The binder covers a surface of the target, a bacterial DUF2249 domain-containing protein, formed by two helical stretches and an adjoining loop. A leucine and two phenylalanines offer a nonpolar patch, with polar and charged side chains around it.

The target sequence is: MNFQKPTGAIYDVRRLPSERKQSAVLSMFDGLRPSQTFTVVLDFDPDKLKRQFEAFFAGEHIWVCLKPGPPEWLIEIARPQSAR

The starting design, a 94-residue minibinder, is: MLAPWKVLAAEKGVIGALKKAGASEKTLNEVRKEFFRKALKTVVEIARRDRSKRTIEKLKNIAAYLMEHYGRELGDEFGDSKPKEAEEVKKILN

The predicted pose of the binder on its target:
Amino acid sequence: MNFQKPTGAIYDVRRLPSERKQSAVLSMFDGLRPSQTFTVVLDFDPDKLKRQFEAFFAGEHIWVCLKPGPPEWLIEIARPQSAR
Amino acid sequence: MLAPWKVLAAEKGVIGALKKAGASEKTLNEVRKEFFRKALKTVVEIARRDRSKRTIEKLKNIAAYLMEHYGRELGDEFGDSKPKEAEEVKKILN
């Protein structure tokens, strides 16, 4: 229930071409260091994107829906802290 | 080496540009098939370099996703144009 304090940049993909929205989010995640986070603003149902994270980054990511849509979703995406 | 998710991202960009240029669905499907082959080839090459249990399990998830994605995208053409890399993926991951 309580809002988590933002710890990273907010990344808004709403004005990107539709074909680049999902890859932009994946690219931002690819560049994260352990414990880093960002929040994305989406104007599309994130289910397919979430499935891509589960397929490509199982056990390597955190996904938290901060605000469900429609019309916009706020999703926090993070790399977990290094296990070492 | 290009990660499998990057192959899908490249495909989506190319498909988007071709649609804006008015490309036929036949042309779009030929491009999808080319990217499907490339994505599967990437899975095979990673599996050859890293036989660890964690990597093989991850590659199984990725391969399943690729089969589902391109099965949906190609429809009837999926069965007719299934590349030999699909068999190689099954072999090397099992």

Every complex here is a computed model, and every binding outcome is a prediction drawn from it, with nothing measured.

At the start, binder helix 1 lays W5 against target L26, S27, D30, F56 and F57, and L8 against F56, while K12 and K20 meet target E19. From binder helix 3, R54 and K58 form salt bridges with target E60, I62 rests on F56, and Y65 lies across Q52, A55 and F56. Each step mutates the parent, meaning the best design so far, and is judged against it.

With G13I in place, the binder is predicted to bind the target better. Glycine at this helix 1 position only grazes target E19, whereas isoleucine packs against target R20. The gain plausibly comes from covering the nonpolar part of the arginine, and perhaps from replacing a flexible glycine within a helix. G13I is carried forward.

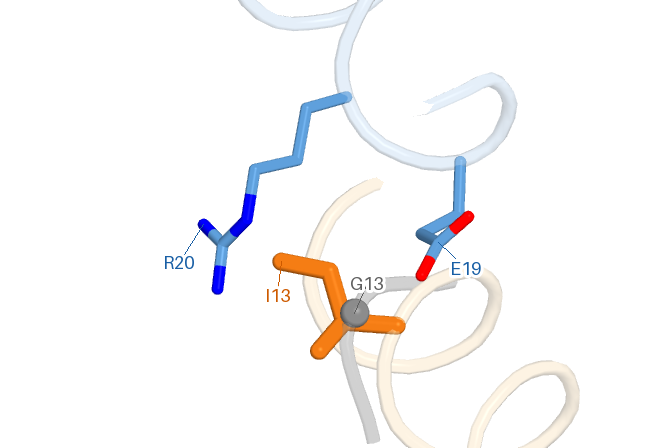
G13I beside target E19 and R20, with the old side chain in gray, the new one in orange and target residues in blue. Here and below, any dashes link polar atoms that lie close in one sampled model; the text counts only contacts that most of the models share.

W5R appears, in the models, to impair binding severely. The tryptophan spans target L26, S27, D30, F56 and F57, and with arginine the binder cannot be placed reliably at all. A flexible, charged chain is probably a poor substitute for a broad ring on this largely nonpolar patch. The parent keeps W5.

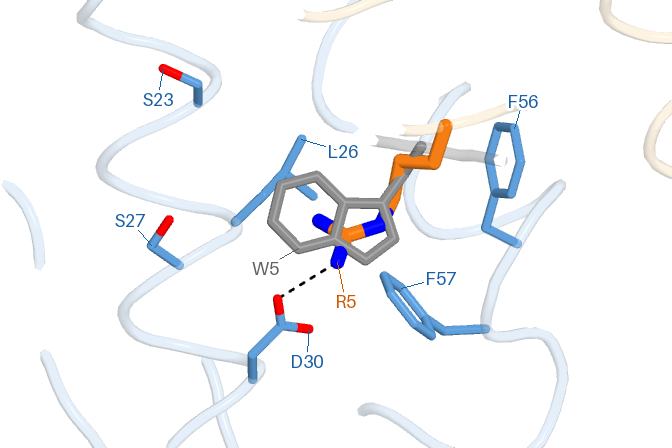
W5R with target S23, L26, S27, D30, F56 and F57.

Variant P4V/G16E is predicted to be affinity-enhancing. In helix 1, valine keeps the contact that proline makes with target F56, and the new glutamate leans on target E19 despite their shared negative charge. Added packing or a steadier helix may outweigh that repulsion, though neither mutation can be credited alone. Both join the parent.

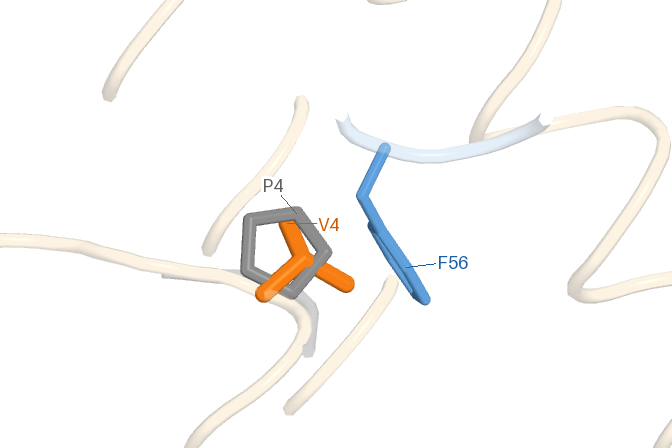
P4V next to target F56.

If K6R/A9P is applied, binding is expected to fall sharply. Both helix 1 positions actually gain contact: R6 forms a salt bridge with target D30, and P9 presses on target S23 and L26. Elsewhere, binder W5 loses target S27, and binder K58 stops packing against E60. Proline lacks the backbone NH that a helix needs, so distortion is a reasonable but unisolated suspect. The pair is dropped.

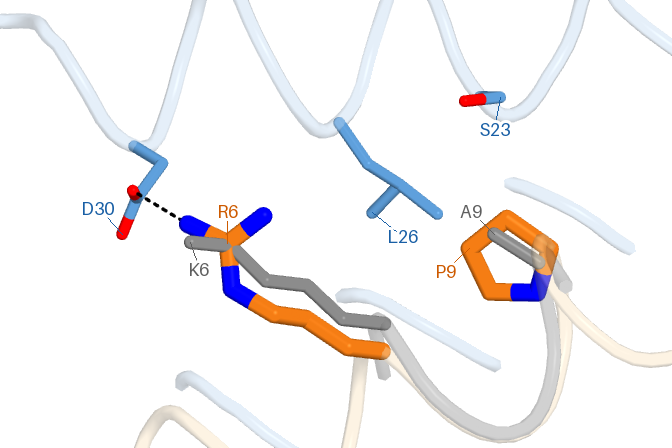
K6R and A9P with target S23, L26 and D30.

With K20Y/K58R in place, the modelled binder holds the target far less well. Tyrosine gives up the helix 1 salt bridge to target E19. Arginine in helix 3 still pairs with target E60 but no longer packs against it, and binder W5 slips away from S27 and D30. Any of these losses could contribute, and the parent stands.

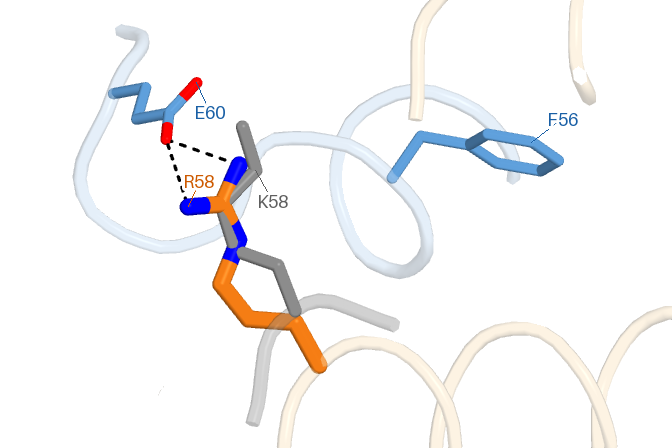
K58R near target F56 and E60.

E16L/K20E appears to weaken predicted binding. Leucine preserves the packing on target E19 while removing a like-charge pairing, which looks favorable. Glutamate at binder position 20, however, forfeits the salt bridge to E19 and finds no other steady partner. That loss may outweigh any relief, and neither mutation is kept.

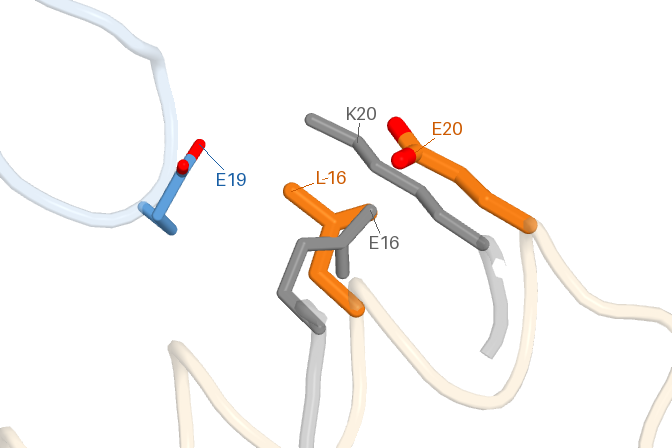
E16L and K20E around target E19.

Variant R54N/E68Q is computed to be strongly affinity-lowering. In the parent, helix 3 pairs R54 with target E60 and E68 with target R51. Neutral amides cannot form either salt bridge, and the variant has no dependable docked position. The charges may help align the helix, although their separate shares are unknown. The parent retains both.

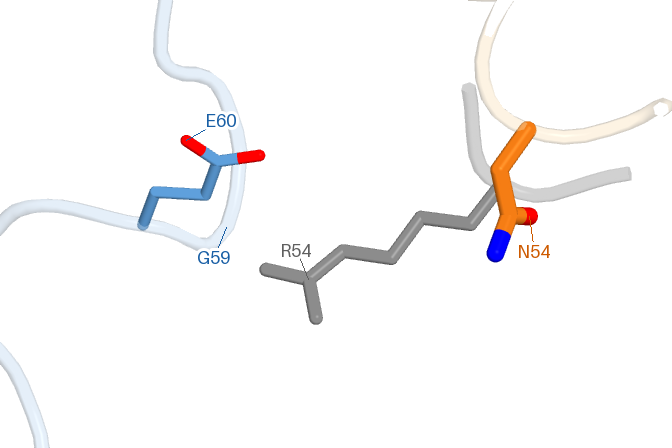
R54N beside target G59 and E60.

If L8F/K58E is introduced, predicted binding drops steeply. Binder L8 ordinarily rests on target F56 and K58 pairs with E60, but the variant yields no trustworthy complex to inspect. Glutamate would presumably repel E60, and the larger ring might crowd F56. Both mutations are discarded.

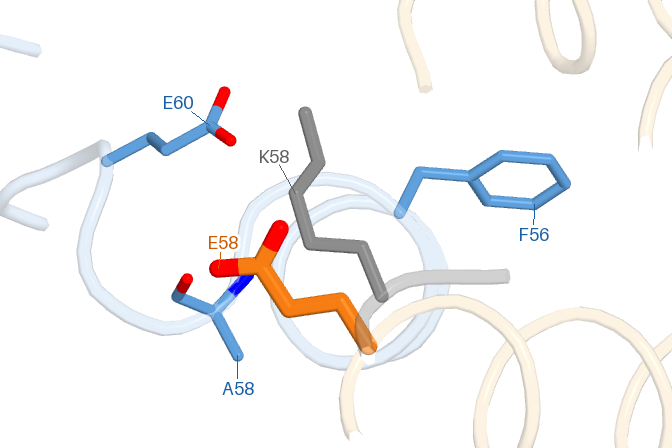
K58E with target F56, A58 and E60.

With K12D/N61R in place, the binder is expected to bind better. The short aspartate in helix 1 largely withdraws from target E19. In helix 3, arginine settles against target A58 in the loop, which asparagine only brushes, while binder K58 loses its packing on E60 but keeps the salt bridge. The new loop contact is a plausible source of the gain, though it is not tested alone. This variant becomes the parent.

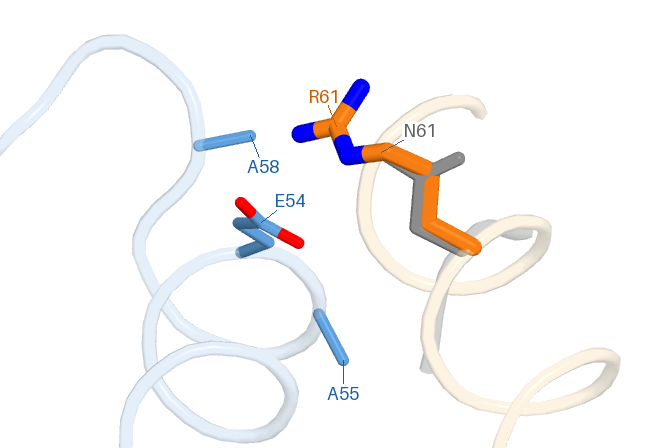
N61R alongside target E54, A55 and A58.

V4M/R61F appears to damage modelled binding badly. Methionine touches target F56 as valine does, phenylalanine trades the arginine's contact with target A58 for A55, and binder W5 picks up F57. These contacts do not readily explain so large a decline. The parent keeps V4 and R61.

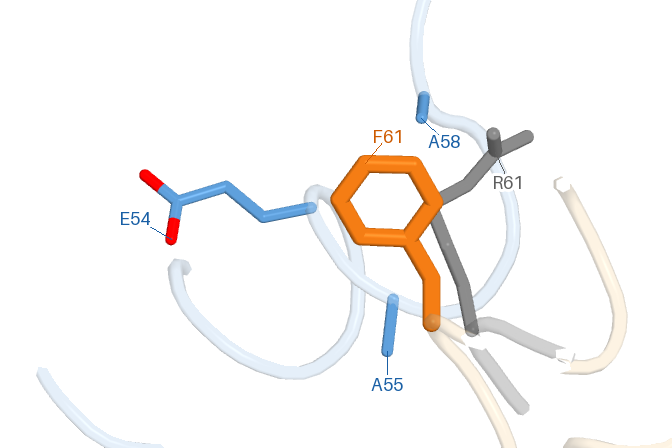
R61F alongside target E54, A55 and A58.

Variant K58I/E68D is predicted to lower affinity greatly. Isoleucine cannot pair with target E60 and merely skims A55 and F56. Aspartate retains the charge at binder position 68 but, probably because it is a carbon shorter, no longer engages target R51. Binder W5 also exchanges D30 for F57. Losing both helix 3 salt bridges is the likely cost, and the variant is set aside.

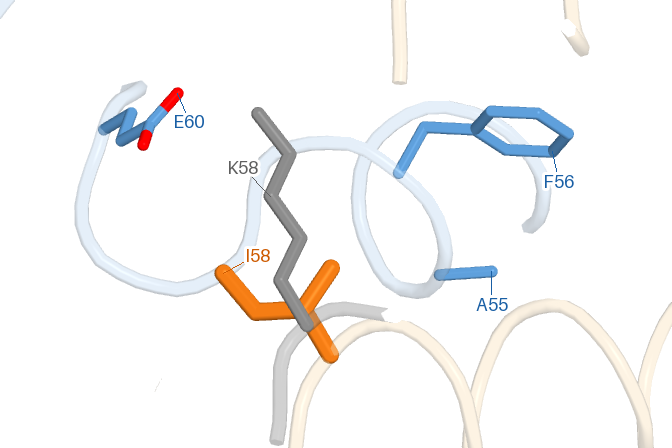
K58I with target A55, F56 and E60.

If W5I is applied, computed binding goes down dramatically. Isoleucine still meets target L26 and F56, and adds F57, but misses S27 and D30. Since this mutation stands alone, it suggests that nonpolar character is insufficient here: the reach and flat face of tryptophan seem to matter. W5 stays.

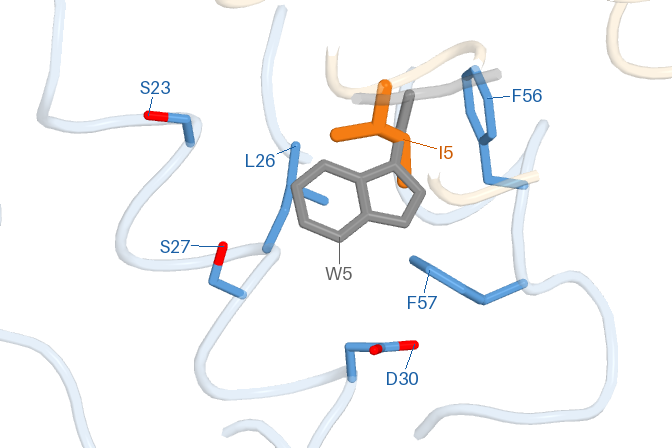
W5I among target S23, L26, S27, D30, F56 and F57.

With W5L/K20N in place, the binder is predicted to bind much worse. Leucine makes the same contacts as isoleucine, again missing target S27 and D30. Asparagine has no steady partner, but binder K20 hardly reaches E19 in this parent anyway, so suspicion falls on the missing tryptophan. New contacts from binder L2 to target D30 and binder D12 to E19 do not compensate, and the parent is unchanged.

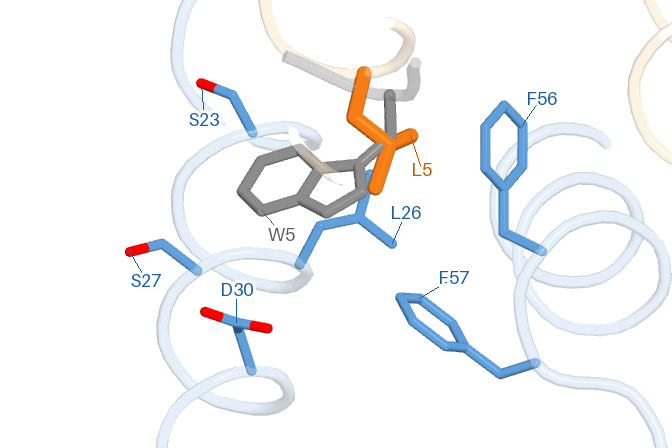
W5L among target S23, L26, S27, D30, F56 and F57.

K58H/R61F appears to cut predicted binding heavily. Histidine hydrogen-bonds to the backbone of target A55 and F56 in place of the salt bridge to E60. Phenylalanine lets go of target A58 and only glances off A55. Helix 3 thus seems to loosen its hold on the loop, and neither change is adopted.

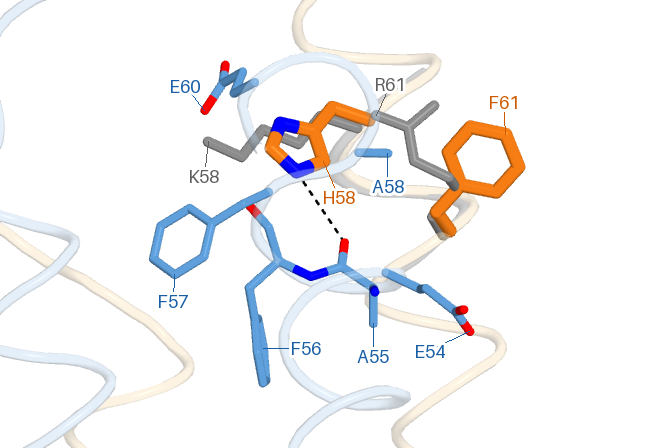
K58H and R61F with target E54, A55, F56, F57, A58 and E60.

Variant Y65E/E68D is modelled as affinity-lowering. Tyrosine in helix 3 hydrogen-bonds to target Q52 and covers Q52, A55 and F56, whereas glutamate retains only A55. Aspartate again loses the salt bridge to target R51. Reduced coverage and lost charge pairing could each contribute, and the parent stands.

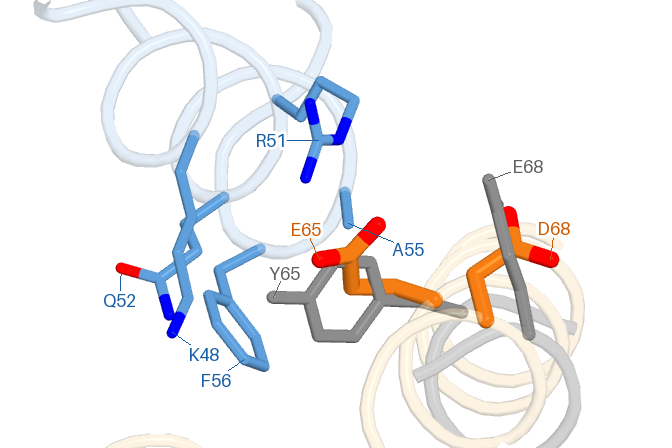
Y65E and E68D with target K48, R51, Q52, A55 and F56.

If K20R/I62L is made, binding is expected to go down. Arginine in helix 1 forms a salt bridge with target E19, and leucine in helix 3 touches A55 as well as F56. Yet binder L8 and Y65 both lose F56, and R61 loses A58, although W5 gains F57. The differently branched leucine may displace its neighbors, so that local gains cost contacts elsewhere. The pair is not kept.

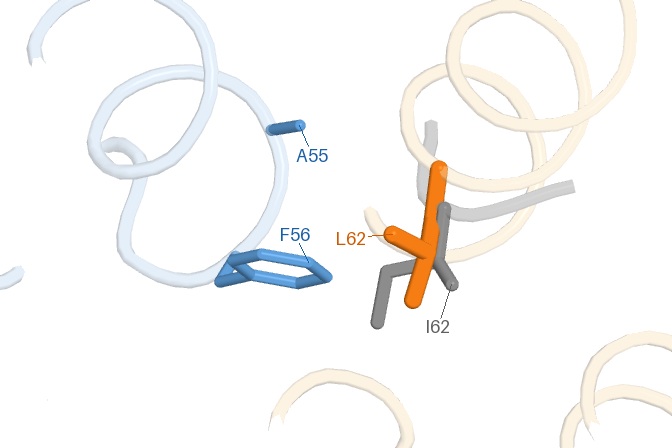
I62L next to target A55 and F56.

The best design overall carries P4V/K12D/G13I/G16E/N61R. It ranks far above the start in predicted binding, and its interface is modelled with confidence.

Its sequence is: MLAVWKVLAAEDIVIEALKKAGASEKTLNEVRKEFFRKALKTVVEIARRDRSKRTIEKLKRIAAYLMEHYGRELGDEFGDSKPKEAEEVKKILN

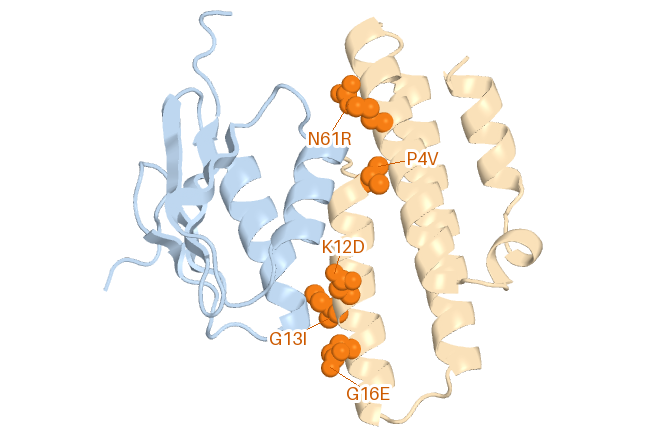
The whole final complex, with the target in pale blue, the binder in pale orange and side chains that differ from the start as orange spheres.

The predictions favor a binder that covers the nonpolar patch and pairs with charges at its edge. The clearest preference is tryptophan at binder position 5, stretching from target L26, S27 and D30 to F56. Binder V4, L8, I62 and Y65 surround F56 with aliphatic and aromatic groups, and the tyrosine adds a hydrogen bond to Q52. Isoleucine at binder position 13 improves on glycine, apparently by packing against target R20.

On evidence from paired mutations only, helix 3 does best with R54, with K58 facing target E60, R61 against target A58, and a full-length E68 reaching target R51. Charge near target E19 seems more negotiable, since the best design includes binder D12 and E16. The changes to avoid are aliphatic or positively charged replacements for W5, proline in the middle of helix 1, disturbed packing around target F56, and altering the charged side chains that hold helix 3 to the target.